# Replacements in a nanobody against a bacterial Hsp90 activator homologue

The starting design was a 120-residue nanobody with no reliably modelled position on its target, a bacterial Activator of Hsp90 ATPase homologue 1/2-like C-terminal domain-containing protein. All structures and binding effects here were computed, not measured.

Target sequence: MIKKEYHIFAPQTKVWDTLTNPKTIEAWGAVPAKMTDKKDFKFSLWGGSIHGTNLEVIPEKKLVREWYSDDDPETATKVTFTLTHKEGCTTLKLTHSGASSRNFDSIDKGWDDYYLGEIKKLLEKSN

Starting nanobody: QWQLVESGGGLVQAGGSLRLSCTASGFTSIIKEMAWYRQTAGNEREWVAFIKDKRFLVYAKSVKGRFTISRDNAKNTVYLQMNSLKPEDTAVYYCATRLDDDDGDYEYHWGQGTPVTVSS

This is the structural model for those sequences.
């Protein structure tokens, strides 16, 4: 299981927006994106190279997604984001379960290099 | 002043190959990311491929396995190698890029397009 914890100096609403609003998602780099904050929405990132379904949505607090990658298109995985906020800092936690051991290291590094790291950079740079 | 110039389009028979290039000029910064789009008459631009760096390449399903994107940082040039071309690949191909260090506007800058015709 992959686990990440990011501390982002931004409001919880802004961090939530980077996970759910396609314009903001494209701003940090997952272009082209189709996304909403609605349960059961079938999303795509990077033109469908990452895609899946919103399984659980608790606004600004929790987002659970079924998650597929083109590298392993028949293996359903699960990604969970949780947000908490204290004194100007939002803690974004990620868990990603079901990734194959073969792809574990590349997926683990990819969350930092192309996803969570880019989100943090966008939100702290635009302030 | 910067510009993006596509080249390499033309007429080719089905099953043939073409190599498109997009050269950035007049920039002082590194191209952070590049995308290829294509457009047929009366339709919206369709995404084809994306490259951020040599380890991050993504393709639309319709072209995966046939098209290869690459870049040459020394020349500020990105390429689209198009193999096993089909009549359905007929379109005007546009390169698009995002530049680093702008005021967070992250909108694409577009080239003028290069036409590709694949005859059956």
């Amino acid at each position: 299981m992959i686990k990440k914890e990011y501390h982002i100096f931004a409001p919880q609403t802004k961090v939530w927006d980077t996970l759910t609003n396609p314009k903001t998602i494209e701003a940090w780099g997952a272009v082209p994106a189709k996304m909403t904050d609605k349960k059961d929405f079938k999303f795509s990132l990077w033109g469908g190279s990452i895609h899946g379904t919103n399984l659980e949505v608790i606004p600004e607090k929790k987002l659970v997604r079924e998650w597929y990658s083109d590298d392993d298109p028949e293996t359903a995985t699960k990604v969970t984001f949780t947000l908490t906020h204290k004194e100007g800092c939002t803690t974004l936690k990620l868990t990603h379960s079901g990734a194959s051991s073969r792809n574990f290291d590349s997926i683990d590094k990819g969350w930092d290099d192309y996803y969570l790291g880019e989100i943090k950079k966008l939100l702290e740079k635009s302030n | 002043q910067w510009q993006l110039v596509e080249s390499g389009g033309g007429l080719v028979q089905a099953g043939g190959s073409l190599r498109l290039s997009c050269t950035a000029s007049g920039f002082t910064s590194i191209i952070k990311e590049m995308a290829w789009y294509r457009q047929t008459a009366g339709n919206e631009r369709e995404w084809v491929a994306f490259i951020k760096d040599k380890r991050f390449l993504v393709y639309a399903k319709s072209v995966k396995g046939r098209f290869t994107i690459s870049r040459d940082n020394a020349k500020n040039t990105v390429y689209l190698q198009m193999n096993s071309l089909k009549p359905e690949d007929t379109a005007v191909y546009y390169c698009a890029t995002r530049l680093d260090d702008d005021d967070g506007d992250y909108e694409y800058h577009w080239g003028q397009g290069t036409p590709v015709t694949v005859s059956s």

Numbering runs sequentially along each chain and follows no antibody scheme.

## Round 1: Lys52Tyr

This replacement put an aromatic ring in place of a lysine in the binder's CDR2, whose contacts were unknown. After Lys52Tyr, the binder showed a predicted loss in affinity relative to the starting design, which remained the current lead. Neither version had a dependable placement, so contacts could not explain the loss.

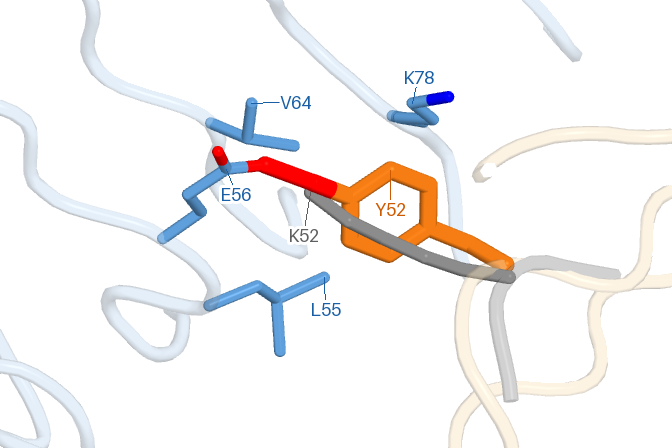
Lys52Tyr, with the old binder laid onto the new pose, showing the old side chain in gray, the new one in orange and target Leu55, Glu56, Val64 and Lys78 in blue. The close-ups each come from a single predicted structure, whose polar contacts are dashed; the text follows the consensus of the predictions, so the two can differ.

## Round 2: Arg55Leu, Asp100Arg and Tyr106Phe

These replacements removed a charge in CDR2, and reversed a charge and removed a hydroxyl in CDR3, all at positions without known partners. In this variant, the modelled interaction with the target was weakened. Its placement stayed uncertain, and the set was dropped.

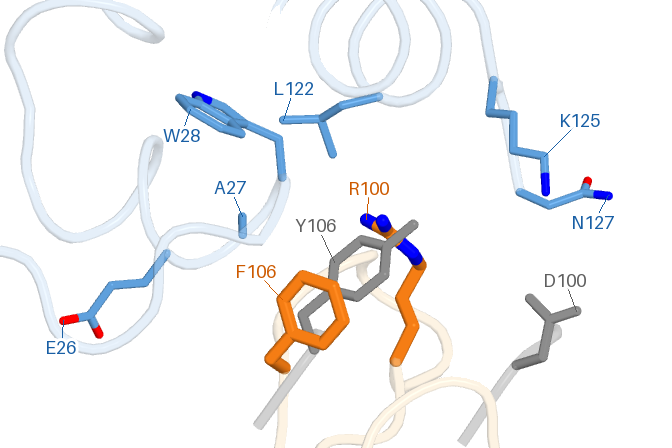
Tyr106Phe and Asp100Arg, with target Glu26, Ala27, Trp28, Leu122 and Lys125.

## Round 3: Asp53Tyr, Arg98Asp and Tyr108Phe

An acid in CDR2 became aromatic, while CDR3 had a charge reversed and a hydroxyl removed; the old contacts were undefined. The variant showed reduced predicted binding and was set aside. No clear binding mode emerged, and no single replacement could be blamed.

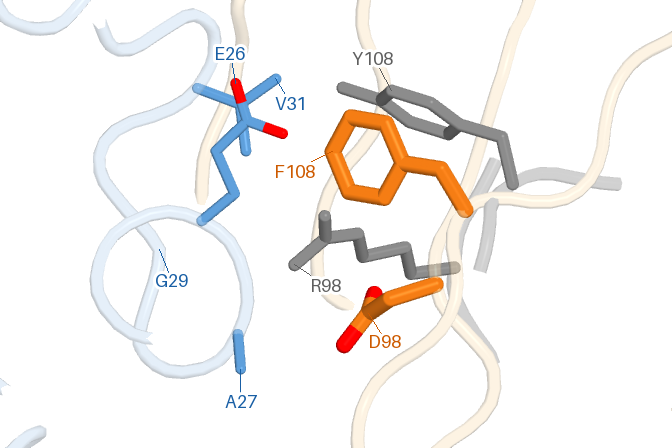
Arg98Asp and Tyr108Phe, with target Glu26, Ala27, Gly29 and Val31.

## Round 4: Arg98Trp

Binder Arg98, which had no assignable partner, became a bulky, neutral tryptophan. This replacement was expected to lower affinity for the target, so arginine stayed. The model remained too uncertain to suggest why.

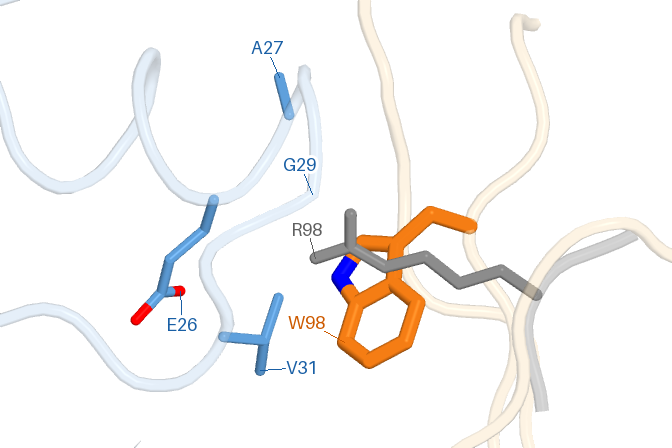
Arg98Trp, with target Glu26, Ala27, Gly29 and Val31.

## Round 5: Lys52Phe, Asp101Thr and Tyr106Phe

Three binder residues with undefined contacts became less polar. If these replacements went ahead, the prediction was that the current lead would still be the better binder. The added hydrophobicity brought no settled placement, and none was kept.

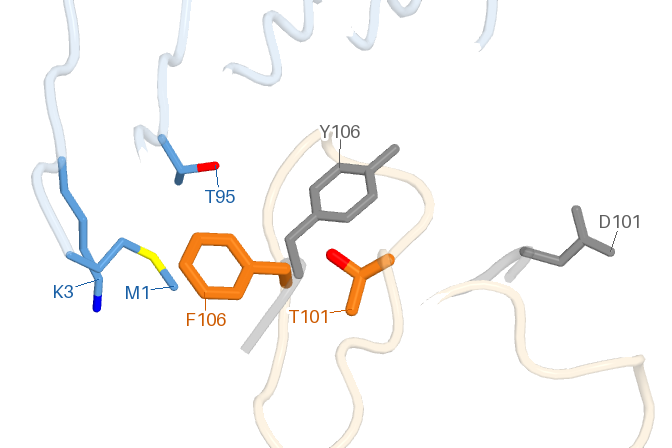
Tyr106Phe and Asp101Thr, with the old binder laid onto the new pose and target Met1, Lys3 and Thr95.

## Round 6: Phe50Tyr, Arg98Lys and Tyr108Lys

CDR2 gained a hydroxyl and CDR3 two lysines, again at positions without established partners. The computed verdict was that this was probably a worse binder. Its placement was too unsure to offer a reason, and the starting design remained the current lead.

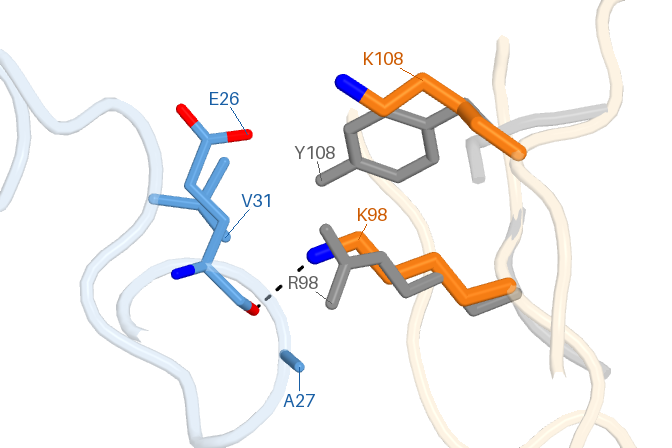
Arg98Lys and Tyr108Lys, with the old binder laid onto the new pose and target Glu26, Ala27 and Val31.

## Round 7: Glu33Phe, Val58Ala and Tyr108Leu

An acid in CDR1 became aromatic, and side chains in CDR2 and CDR3 shrank; none had known contacts. After these replacements, the binder showed a predicted gain in affinity and became the current lead.

It now had a defined position. Binder Phe33 rested against target loop residues Gly29 and Val31, binder Ala58 grazed target Trp46 and Ser49, and binder Leu108 made no lasting contact. A phenyl ring plausibly suited that nonpolar patch better than a carboxylate, which is costly to bury, but Glu33Phe was never tested alone.

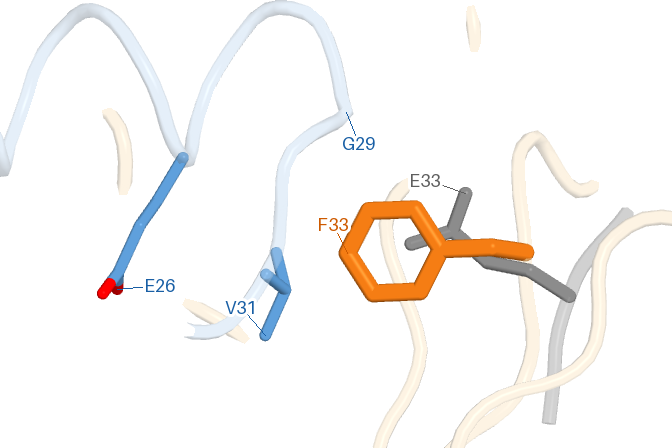
Glu33Phe, with target Glu26, Gly29 and Val31.

## Round 8: Phe33Leu, Asp53Pro and Phe56Met

Binder Phe33 lay against target Gly29 and Val31. In CDR2, Asp53 touched and hydrogen-bonded to target Tyr114, while Phe56 met target Trp46 and Tyr114. In the variant with leucine, proline and methionine at these positions, the modelled interaction was greatly weakened, and the set was rejected.

The defined placement was lost. Removing two rings and a hydrogen-bonding group could account for that, as could proline's constraint on the backbone, but the effects were not separable.

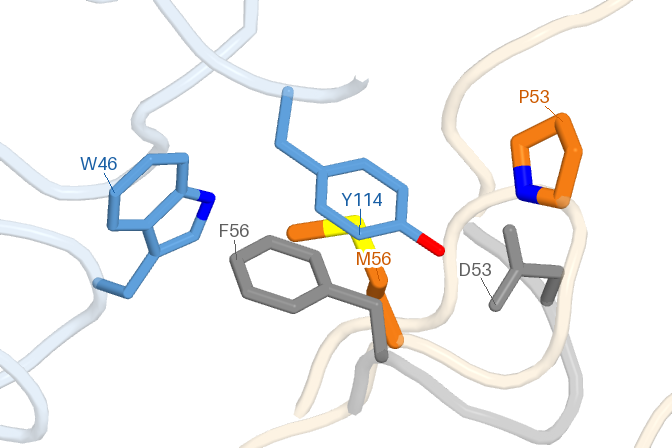
Phe56Met and Asp53Pro, laid onto the earlier design's pose, with target Trp46 and Tyr114.

## Round 9: Tyr106Val

In CDR3, Tyr106 lay along target helix residues Lys23, Thr24 and Ala27. The Tyr106Val variant showed reduced predicted binding, so the current lead kept tyrosine. The variant could not be placed reliably, which suggested that this particular design depended on the larger side chain to stay seated.

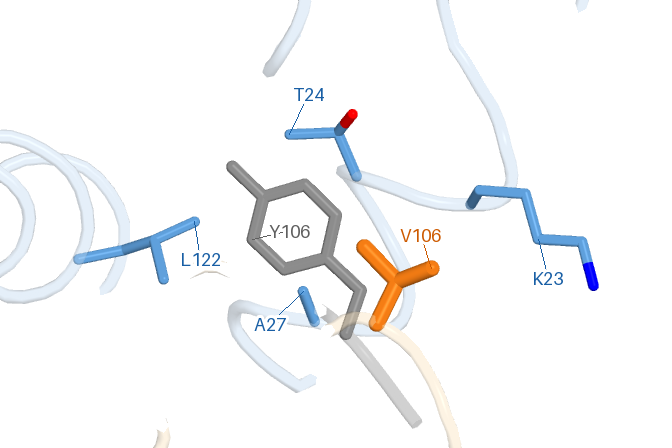
Tyr106Val, with target Lys23, Thr24, Ala27 and Leu122.

## Round 10: Ala58Val

Binder Ala58, only lightly touching target Trp46 and Ser49, reverted to the original valine. This replacement was expected to raise affinity for the target and was carried forward.

Val58 pressed against target Trp46, probably because a branched side chain reached the indole better than a methyl did. The gain came despite the loss of a salt bridge between binder Lys64 and target Asp70. Round 7 had therefore perhaps succeeded in spite of Val58Ala.

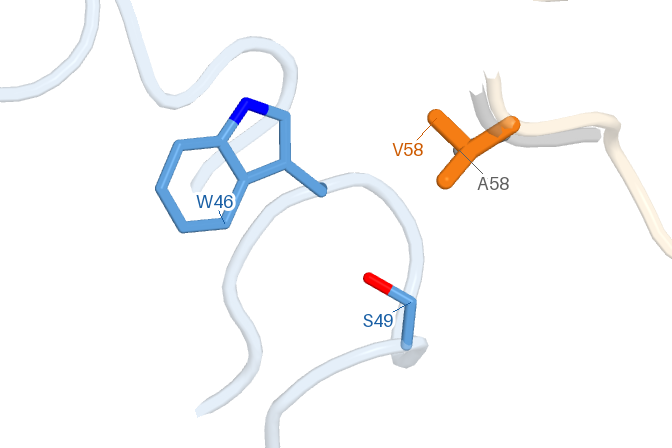
Ala58Val, with target Trp46 and Ser49.

## Round 11: Thr28Gly

Thr28 in CDR1 had no persistent contact with the target. With glycine in its place, the current lead was predicted to be outperformed, and the variant took over. Gly28 had no regular partner either, so contacts did not explain the gain. Glycine's backbone freedom may have eased the shape of the loop.

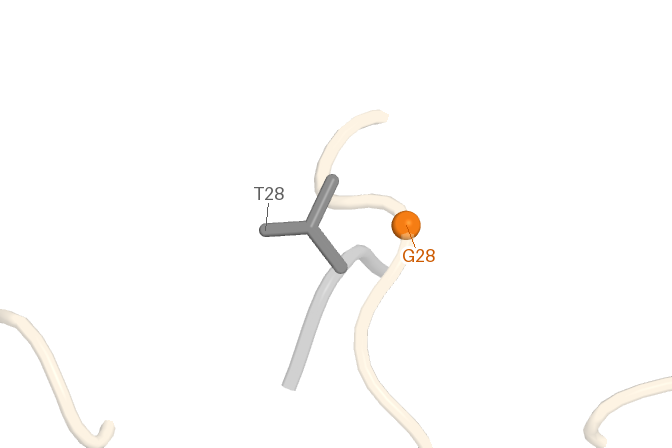
Thr28Gly, with no target residue close enough to be drawn.

## Round 12: Lys52Tyr

Binder Lys52 leaned on target Tyr114 and formed a salt bridge with target Glu118. The computed verdict on Lys52Tyr was that it probably made a far worse binder, and lysine stayed.

The nanobody sat differently, with Tyr52 against target Pro32 and Gly47. Lysine offers both a hydrocarbon stem for a neighbouring ring and a positive tip for an acid, and tyrosine could not supply that charge. This was a likely reason here, though it could not be checked for the same replacement in round 1.

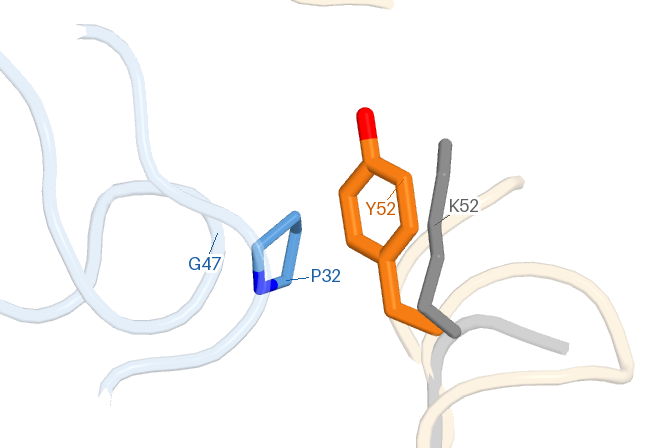
Lys52Tyr, with the old binder laid onto the new pose and target Pro32 and Gly47.

## Round 13: Arg55Pro

Arg55 in CDR2 formed a salt bridge with target Asp113. After Arg55Pro, the binder showed a predicted loss in affinity relative to the current lead, which was retained.

Pro55 only brushed target Tyr114. Binder Lys52 gained packing against target Glu118, but this apparently did not make up for the missing charge pair or a stiffer backbone.

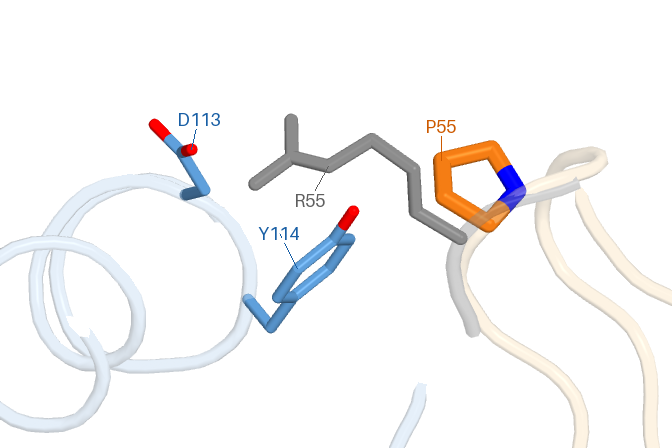
Arg55Pro, with target Asp113 and Tyr114.

## Round 14: Lys52Gly, Leu57Ile and Tyr106Phe

Binder Lys52 engaged target Tyr114 and Glu118, binder Leu57 had no stable partner, and binder Tyr106 covered target Lys23, Thr24, Ala27 and Leu122. In the variant with all three replaced, the modelled interaction was sharply weakened, and the current lead stood.

No trustworthy placement remained. Loss of the lysine was a reasonable suspect given round 12, although the other replacements may have contributed.

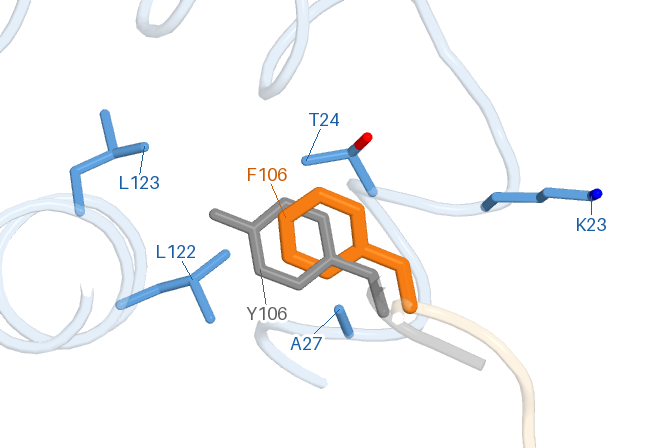
Tyr106Phe, with target Lys23, Thr24, Ala27, Leu122 and Leu123.

## Round 15: Tyr106Val

Binder Tyr106 still lay against target Lys23, Thr24, Ala27 and Leu122. The Tyr106Val variant showed improved predicted binding and became the current lead.

Val106 kept the contacts with target Lys23, Thr24 and Ala27 but gave up Leu122, while binder Phe33 newly reached target Ala27. The smaller side chain may have let the nanobody settle closer to that helix. The same replacement had lost in round 9, before Ala58Val and Thr28Gly, so one or both of those probably supplied support that made the ring dispensable.

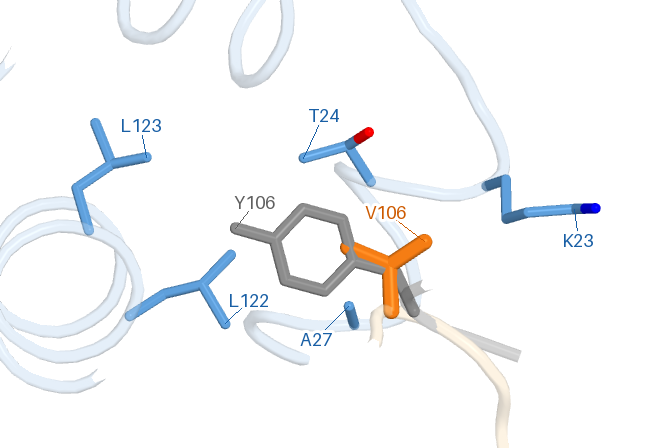
Tyr106Val, with target Lys23, Thr24, Ala27, Leu122 and Leu123.

## Round 16: Phe56Val, Arg98Phe and Leu108Asn

Binder Phe56 sat against target Trp46 and Tyr114. In CDR3, Arg98 touched target Ala27 and hydrogen-bonded to its backbone, while Leu108 skimmed target Glu26. Together, the three replacements were expected to lower affinity greatly and were discarded.

The nanobody no longer had a clear position. Losing the ring at 56 or the hydrogen-bond donor at 98 could explain this, but neither was isolated here.

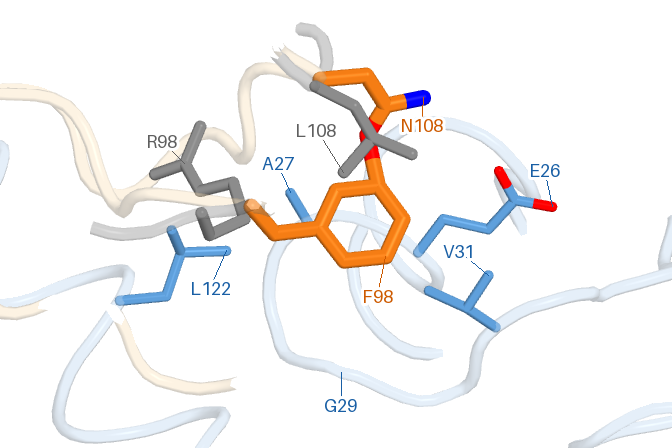
Arg98Phe and Leu108Asn, laid onto the earlier design's pose, with target Glu26, Ala27, Gly29, Val31 and Leu122.

## The resulting design

The best design came from round 15 and differed from the start by Thr28Gly, Glu33Phe, Tyr106Val and Tyr108Leu. It was predicted to bind far better than the start, through a confidently modelled interface.

Final nanobody: QWQLVESGGGLVQAGGSLRLSCTASGFGSIIKFMAWYRQTAGNEREWVAFIKDKRFLVYAKSVKGRFTISRDNAKNTVYLQMNSLKPEDTAVYYCATRLDDDDGDVELHWGQGTPVTVSS

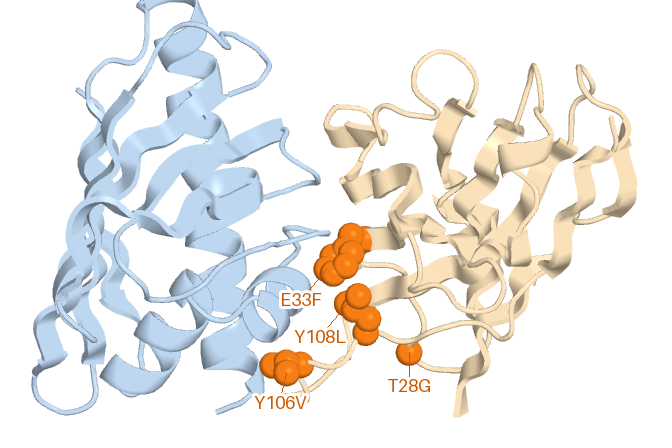
The whole final complex, with the target in pale blue, the binder in pale orange and the side chains that differ from the start as orange spheres.

## What the predictions favored

The predictions favored aromatic and other nonpolar side chains over the target's loops. Binder Phe33, Tyr37 and Phe50 gathered around target Val31, binder Trp47 met target Pro32 and Gly47, and binder Phe56 spanned target Trp46 and the helix residue Tyr114. At binder position 58, valine was preferred to alanine.

Along the helices, they favored matched charges and hydrogen bonds. Binder Lys32 and Lys52 paired with target Glu118, and binder Glu107 with target Lys23. Hydrogen bonds joined binder Asp53 to target Tyr114, binder Arg98 to the backbone of target Ala27, and the backbone of binder Asp100 to target Lys125. Glycine was preferred at binder position 28, and a compact valine at 106 only once Gly28 and Val58 were present.

The clearest things to avoid in the binder were tyrosine at 52 and proline at 55. Every variant that replaced Lys52, Asp53, Arg55, Phe56 or Arg98 was predicted to bind less well, though for Asp53 and Phe56 that evidence came only from combined replacements.